Interviewer: A histidine sits on an exposed strand edge of our target, the proteinase inhibitor I42 chagasin domain-containing protein from Euryarchaeota. A 91-residue minibinder meets it with both a helix and a strand.

The target sequence is: MEITINGFWTTKAGDVDPQQSITTPVSDFRFFYQIRHDSKSRQKVITKIFLDEKEISLVHEWLSNDGKETNFFEIESKYRKPGTHSLKFQIFEPVSAAVDAGPGKMIYETDVFNLIYTE

The starting binder is: GPLERFAENLEDKVKEMIKKGASKEDILKAVDEGQKENPSIIINLDIDEKGDIEDVEVVPAMTKEEMFEKHPEIKKEVDEFLEEAARRKRR

Modelled complex:
């Protein structure tokens, strides 16, 4: 299975296409990403999201058969400080295909993306 | 719609489980059962500094097009941003 995340976006930065670097005010807290894949069957994946190398989110979803799955995550105000922050995504198979007991084997990892907070 | 209501109800249930100190295993089991019932939901678990689950969001899976249709306030924000960017490029 080919699987990727090519970037992220926010509605306040205006682009609805994935970007690898975004500059936005510290008030901006909701960001979106898209999993692209060629899976021929509906498959469950778990995505870990890291802000400044710290895991902040664990996302459980079934991959759609249309090869695109859009999702979002939020960053708490205590982490939204001016400056350059790193974002990284890791995609895992669940420990068991029958029961989701959390992330098992990592199947994809992004490069580091940049989130630049102003103000 | 019915999927949104299912998502809201599951979210409330899992939030209550977190508040009552349910184990990570019990939370994941509830998530798994919910997604087996409705595979078209996405579950986002917020993780604290200790690696524990501190919050949850449950939403219907959607494309960019569906997101804009269901959340016109988000589309409006994007449209306003793109108009501003276009003005800057024309100057």
């Amino acid at each position: 299975m080919e699987i990727t995340i090519n970037g992220f976006w926010t509605t306040k930065a205006g682009d609805v296409d994935p970007q690898q670097s975004i500059t936005t005010p510290v008030s901006d807290f909701r960001f979106f990403y898209q999993i692209r894949h060629d899976s021929k069957s509906r498959q469950k994946v778990i995505t870990k999201i890291f802000l400044d190398e710290k895991e902040i989110s664990l996302v459980h979803e079934w991959l759609s058969n249309d090869g695109k799955e859009t999702n979002f995550f939020e960053i708490e105000s205590k982490y939204r400080k001016p400056g350059t922050h790193s974002l990284k995504f890791q995609i895992f198979e669940p420990v068991s295909a029958a029961v989701d007991a959390g992330p098992g084997k990592m199947i994809y990892e992004t490069d580091v993306f940049n989130l630049i907070y102003t103000e | 719609g019915p999927l949104e209501r299912f998502a809201e109800n599951l979210e409330d249930k899992v939030k209550e489980m977190i508040k009552k100190g349910a184990s990570k295993e019990d939370i994941l089991k509830a998530v798994d059962e919910g997604q087996k019932e409705n595979p078209s939901i996405i579950i986002n678990l917020d993780i604290d500094e200790k690696g524990d689950i501190e919050d949850v969001e449950v939403v219907p899976a959607m494309t960019k097009e569906e997101m804009f249709e269901k959340h016109p306030e988000i589309k409006k924000e994007v449209d306003e941003f793109l108009e501003e960017a276009a003005r800057r490029k024309r100057r």

How do they fit together?

Designer: All structures and outcomes here are computed predictions, and none is confirmed by experiment. The binder's first strand pairs with the backbone of target I56, L58 and that histidine, H60. Its second helix also rests on H60, its second strand covers target F72, and its later helices reach toward target W9.

Interviewer: The first design has S40G, I43R, A61S and L82A. Binder I43 pairs with target H60, S40 and A61 graze target R42 and E69, and L82 has no stable contact. What happens?

Designer: It scores far below the start, with no reliable placement on the target. Changes around the pairing strand may unsettle it, but no mutation can be singled out.

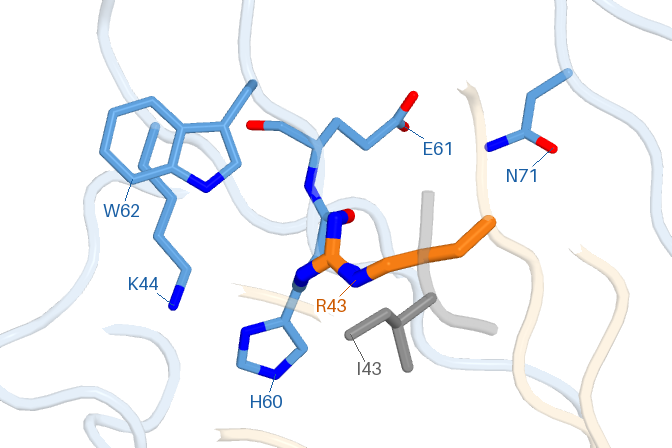
I43R near target H60, E61 and W62, with the old side chain gray, the new one orange and target residues blue. Dashes in these pictures mark polar contacts in a single prediction; some don't hold up in repeat predictions, and the text doesn't count them.

Interviewer: What about P39N, I41L, I42M and K64R? On the target, P39 meets R42 and W62, I41 brushes H60 and E61, I42 lies against E61 and N71, and K64 against W9.

Designer: Predicted binding is greatly reduced, and the model cannot place the binder confidently. The entrance to the first strand may be sensitive to shape.

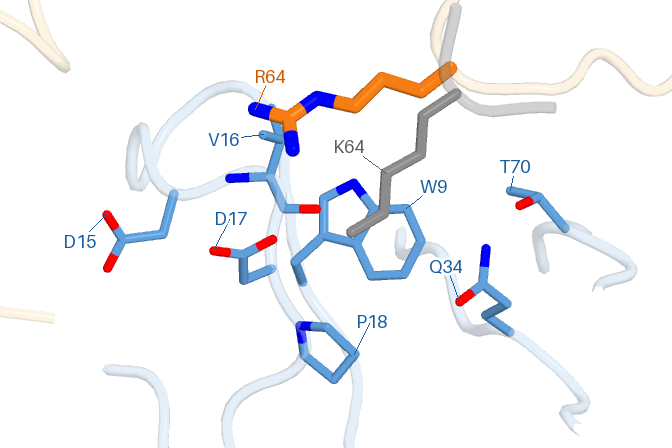
K64R, overlaid on the earlier pose, near target W9, D15 and D17.

Interviewer: And A61K alone, where the loop alanine only grazes target E69?

Designer: It is predicted to stabilize the complex greatly, giving the best design so far. The lysine forms salt bridges with target E61 and E69 and a hydrogen bond to the W62 backbone. Its length and charge probably suit an acidic patch that alanine hardly reaches.

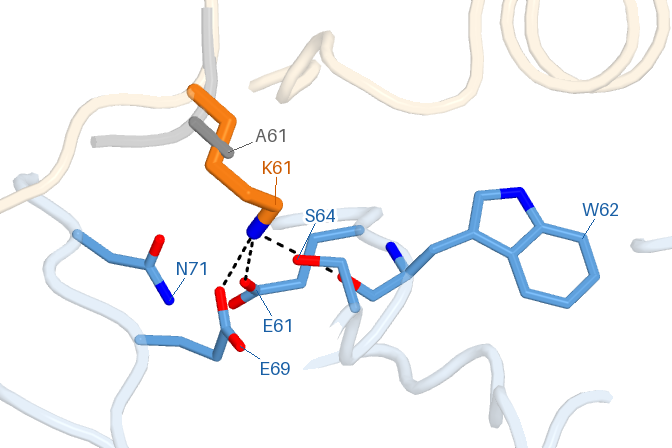
A61K beside target E61, W62 and E69.

Interviewer: Building on that, consider K29E, E54D, E57R and K61V. K29 has no lasting contact, E54 and E57 sit near target E76 and E74, and K61 holds those bridges.

Designer: Predicted affinity is lower. R57 lies on target F72, D54 still faces a like charge, and V61 merely rests against target E69. Losing the lysine's bridges is a plausible cause.

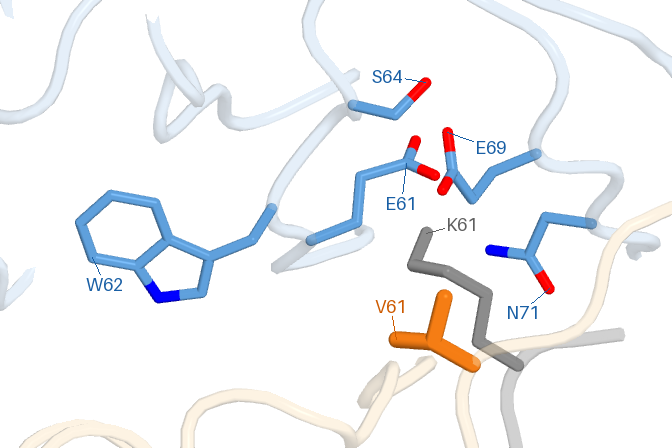
K61V beside target E61, W62 and E69.

Interviewer: How about Q35H, K64L and I74N? Helix residue Q35 hydrogen-bonds to target K44 and the H60 backbone, K64 meets target W9 and D15, and I74 touches target T11.

Designer: This scores below the best design so far. H35 nestles among target K44, H60, E61 and W62, bonding to W62, but L64 only skims target T70 and N74 has no steady partner. The lost polar contacts may outweigh the new packing.

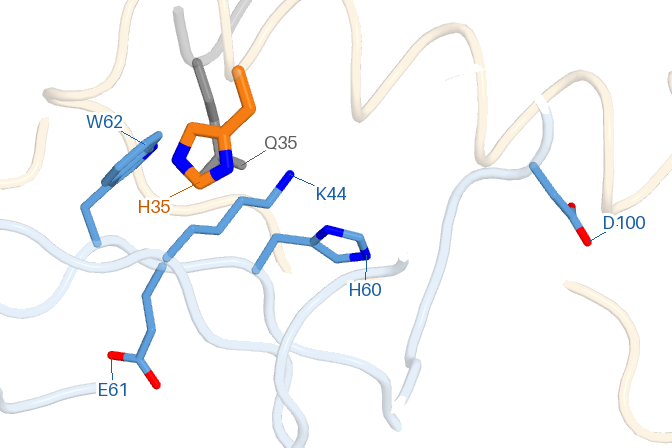
Q35H among target K44, H60 and W62.

Interviewer: Take L28Q, E54F and V59L. L28 touches target A101, while on the second strand E54 is near target E76 and V59 covers F72.

Designer: It is much less likely to bind, by the model. None of the new side chains holds a contact, the binder shifts, and Q35 loses its bond to target K44. Disturbed hydrophobic packing could explain the shift.

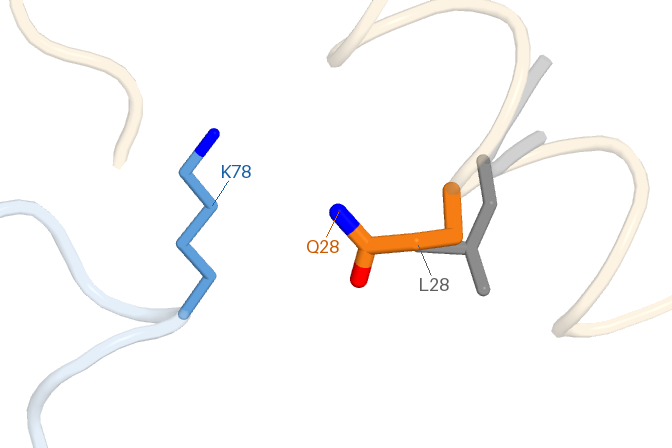
L28Q with target K78, the old binder overlaid on the new pose.

Interviewer: What of L28K, K61I, M67Y and E77K? L28 meets target A101, K61 the acidic patch, M67 target F32 and T70, and E77 bridges to target K12.

Designer: Predicted binding is sharply reduced, and no dependable pose emerges. Removing salt bridges at separate sites probably contributes.

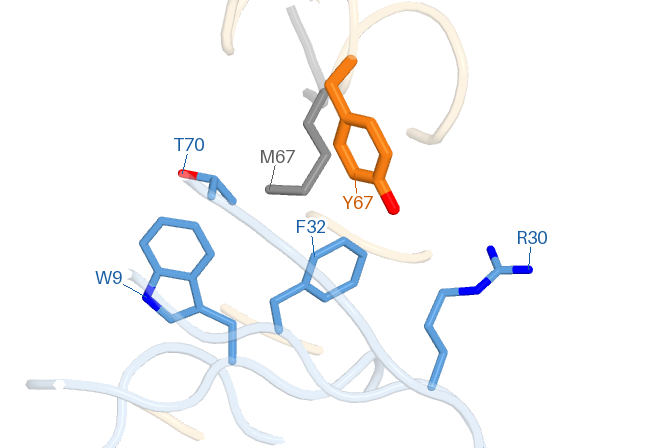
M67Y, overlaid on the earlier pose, near target F32 and T70.

Interviewer: And D32V alone? This helix aspartate bridges to target K44 and lies against V99 and D100.

Designer: It is predicted to destabilize the complex severely, leaving the placement uncertain. Valine cannot replace a carboxylate's polar contacts and suits helices poorly, and either could matter.

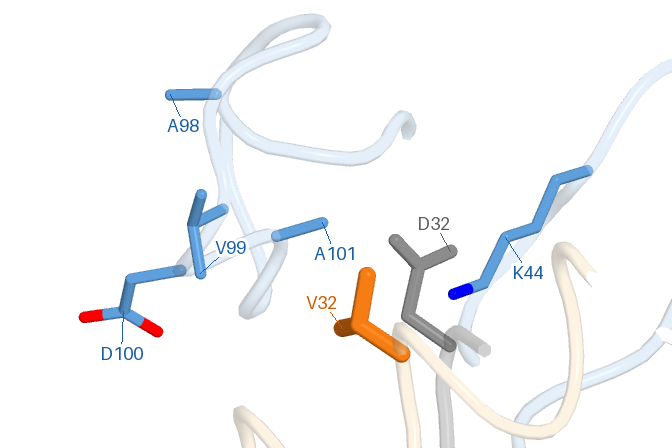
D32V near target K44, V99 and D100.

Interviewer: Next are D46K, E57I, F68H and I74N. Strand residues D46 and E57 sit near target E76 and E74, F68 has no regular partner, and I74 touches target T11.

Designer: Predicted affinity is higher, and all four carry forward. K46 bridges to target E74 and E76, I57 covers target F72 and E74, and H68 and N74 hydrogen-bond to target W9 and R30, respectively. Relieving charge repulsion probably helps, though the credit cannot be divided.

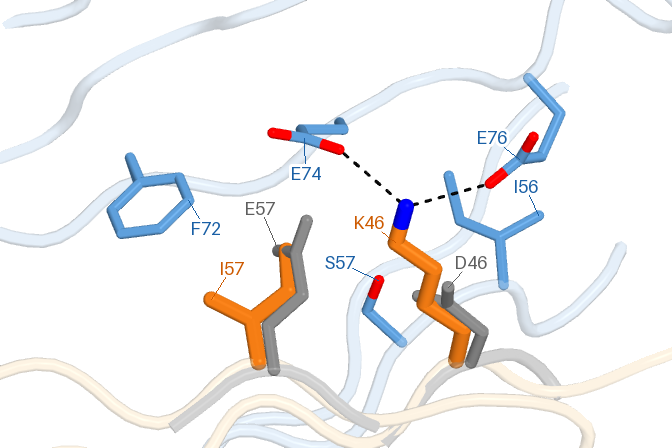
D46K and E57I beside target F72, E74 and E76.

Interviewer: What does P39Y do? The loop proline rests against target R42 and W62.

Designer: It scores far below the best design so far. Tyrosine touches the same residues, so those contacts do not explain the drop. Perhaps proline's rigidity shapes the turn into the strand.

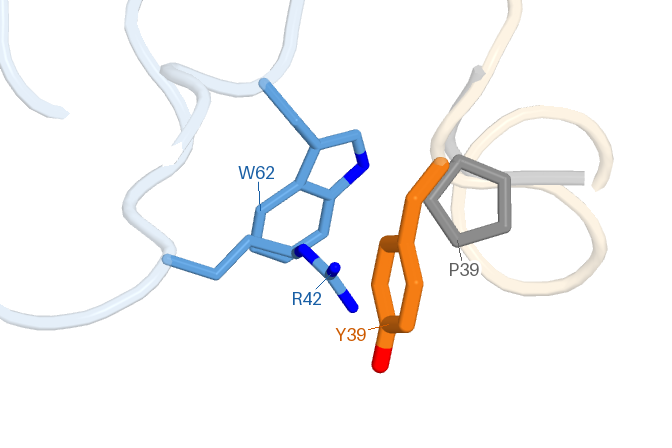
P39Y beside target R42 and W62.

Interviewer: And I41Q, at a strand position that only brushes target H60 and E61?

Designer: Predicted binding is greatly reduced, with no trustworthy pose. Since the isoleucine contacts so little of the target, it may instead support the binder's own fold.

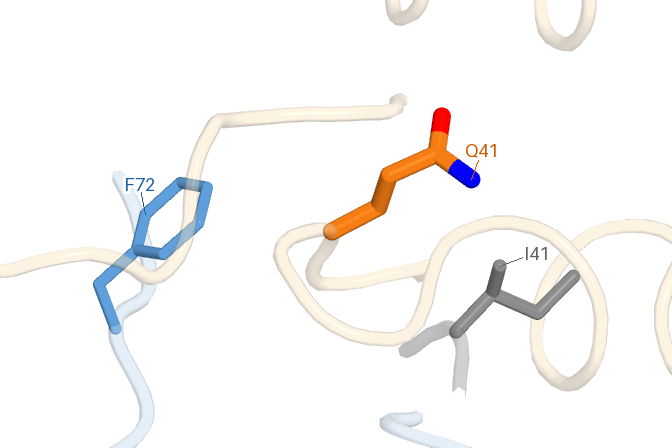
I41Q, overlaid on the earlier pose, with target F72.

Interviewer: Consider I42V, K46F, I57L and F81W. On the target, I42 meets E61 and N71, K46 bridges to E74 and E76, I57 covers F72 and E74, and F81 touches V26 and S27.

Designer: Predicted affinity is much lower. The binder shifts, V42 makes only glancing contacts, L57 keeps just target F72, and W81 has no stable partner. F46 still meets the acids but cannot pair with their charge, which is probably part of the cost.

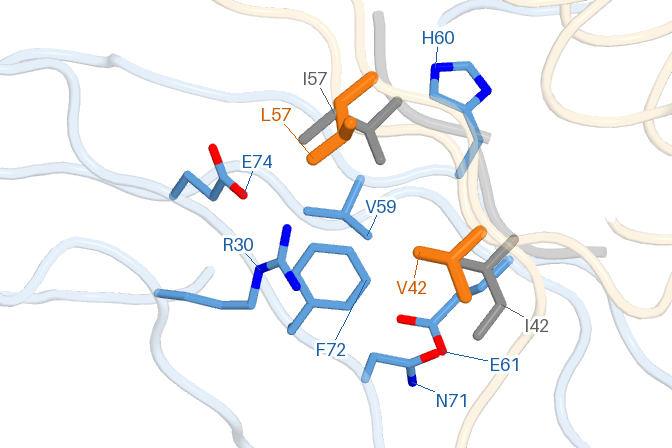
I42V and I57L near target E61, N71, F72 and E74.

Interviewer: What about I43P, where the backbone hydrogen-bonds with target H60?

Designer: By the model, it is far less likely to bind, and no clear pose forms. Proline lacks an amide hydrogen and constrains the backbone, so it probably disrupts strand pairing.

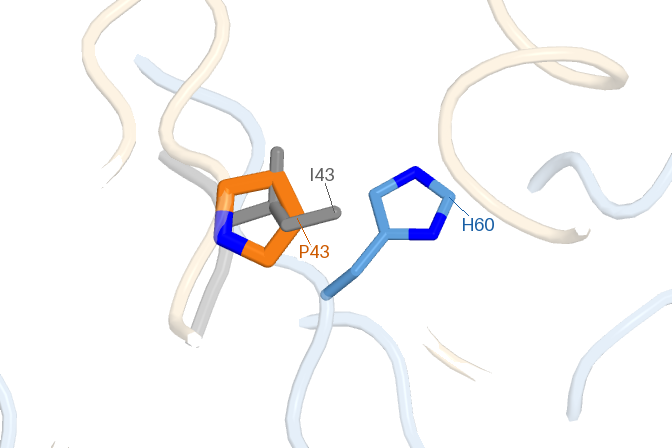
I43P beside target H60.

Interviewer: Then I43Y, E49Y, M67F and F81S? On the target, I43 pairs with H60, E49 meets K54 and Y79, M67 lies on F32, T70 and F72, and F81 on V26 and S27.

Designer: Together they are predicted to destabilize the complex greatly. The placement is unreliable, so contacts offer no explanation, though the added rings might crowd the interface.

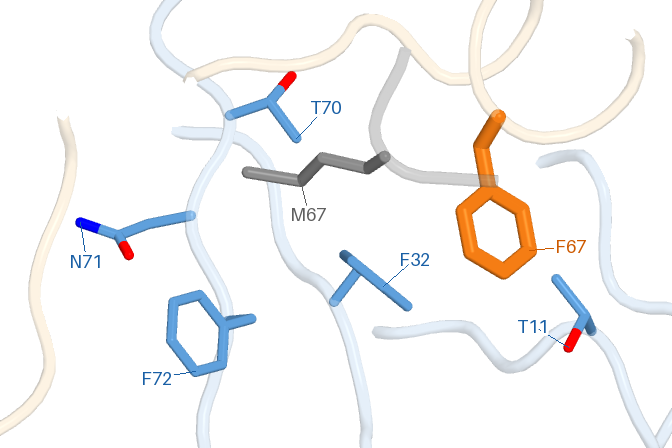
M67F near target F32, T70 and F72.

Interviewer: How do L45V, K46P and K64E fare? L45 pairs with target L58 and touches H60, K46 bridges to target E74 and E76, and K64 meets target W9 and D15.

Designer: The design scores far below the best design so far and has no convincing pose. Proline may distort the pairing strand, and both lysines are lost beside target acids.

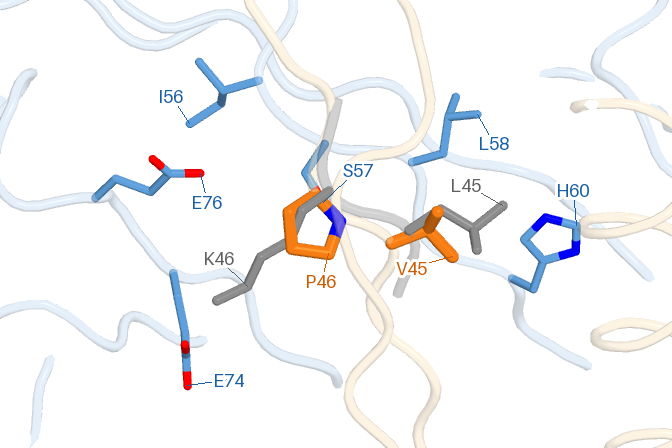
L45V and K46P near target L58, H60, E74 and E76.

Interviewer: And D32E, E49R, V78A and F81K? On the target, D32 meets K44, V99 and D100, E49 meets K54 and Y79, V78 touches K12 and F29, and F81 touches V26 and S27.

Designer: Predicted binding is much reduced, and the binder's position is uncertain. A longer acid, a reversed charge or lost hydrophobic packing could each contribute.

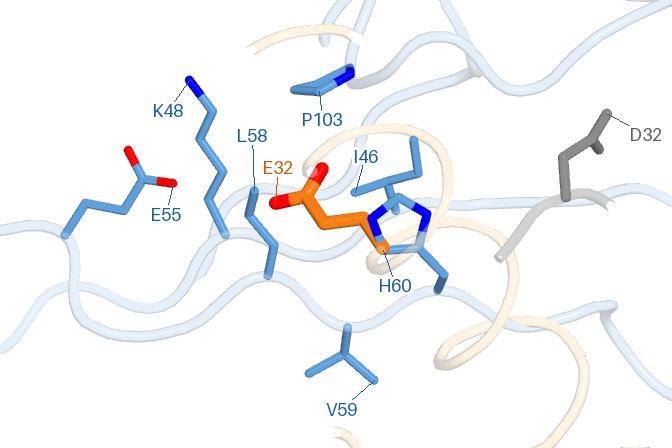
D32E, overlaid on the earlier pose, with target L58, V59 and H60.

Interviewer: What about H71F, E77G and F81Y? Loop residue H71 touches target T11, and in the fourth helix E77 meets target F29 while F81 meets V26 and S27.

Designer: Predicted binding is improved, making this the best design so far. F71 settles against target R30, F32 and F72, while G77 and Y81 hold no steady contacts and D32 loses its bridge to target K44. The aromatic cluster is the likeliest gain, although H71F is not isolated.

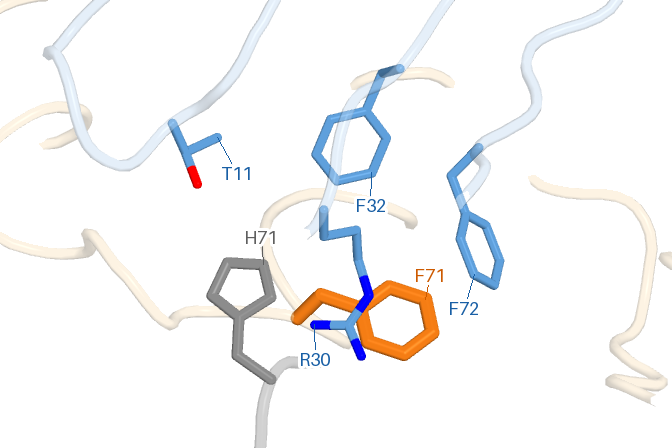
H71F among target T11, R30, F32 and F72.

Interviewer: Take I42K, K61N, M67F and Y81R. I42 meets target E61 and N71, K61 bridges to the acidic patch, M67 covers target F32 and T70 through F72, and Y81 has no partner.

Designer: Predicted affinity is far lower. K42 bridges to target E69 and F67 keeps methionine's partners, but N61 only skims target R42 and E69. The new bridge may be a poor substitute for those of K61.

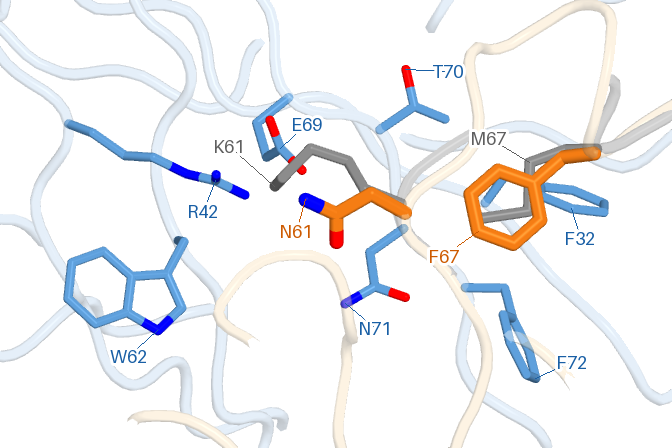
M67F and K61N near target F32, E69, T70 and F72.

Interviewer: And D32Y, T63Y and K64Q? D32 meets target V99 and bonds to the D100 backbone, T63 grazes target T70, and K64 contacts target W9 and V16 and bridges to D17.

Designer: It is less likely to bind, by the model. Y32 rests on target A98, Y63 brushes target D66, and Q64 keeps target W9 and V16 without the salt bridge. The lost polar contacts may be responsible.

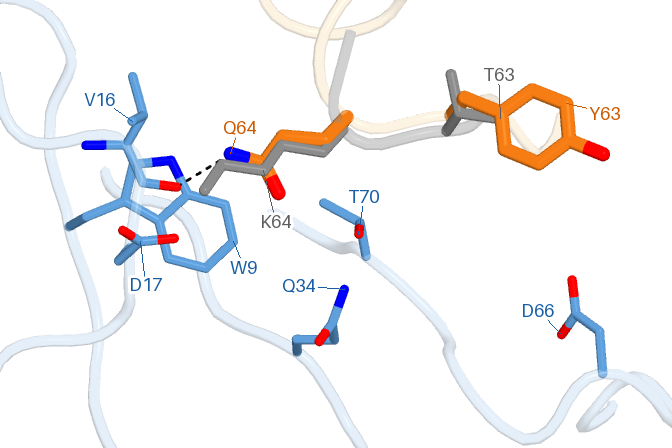
K64Q and T63Y near target W9, V16, D17 and D66.

Interviewer: Which design comes out best overall?

Designer: The one carrying D46K, E57I, A61K, F68H, H71F, I74N, E77G and F81Y. It scores far above the start, with a confidently predicted interface.

Its sequence is: GPLERFAENLEDKVKEMIKKGASKEDILKAVDEGQKENPSIIINLKIDEKGDIEDVIVVPKMTKEEMHEKFPENKKGVDEYLEEAARRKRR

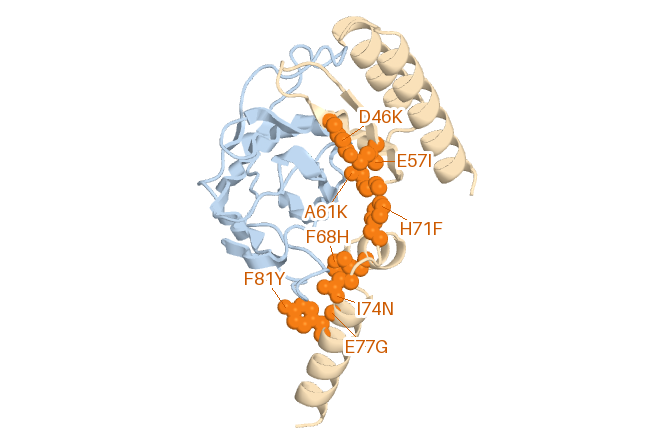
The final complex, with the target pale blue, the binder pale orange and side chains that differ from the start as orange spheres.

Interviewer: So what does this target want from a binder?

Designer: The predictions favor a strand whose residues 43, 45 and 47 pair with target H60, L58 and I56, preceded by P39 and a hydrophobic I41, with polar D32 and Q35 on the neighboring helix. They favor lysines facing target acids, most clearly at 61 against E61 and E69, and probably at 46 and 64. Hydrophobic side chains at 57, 59, 67 and 71 cover the patch around target F32 and F72, while binder H68 meets target W9. They disfavor proline in the pairing strand, replacing P39, I41 or D32, and giving up those lysines.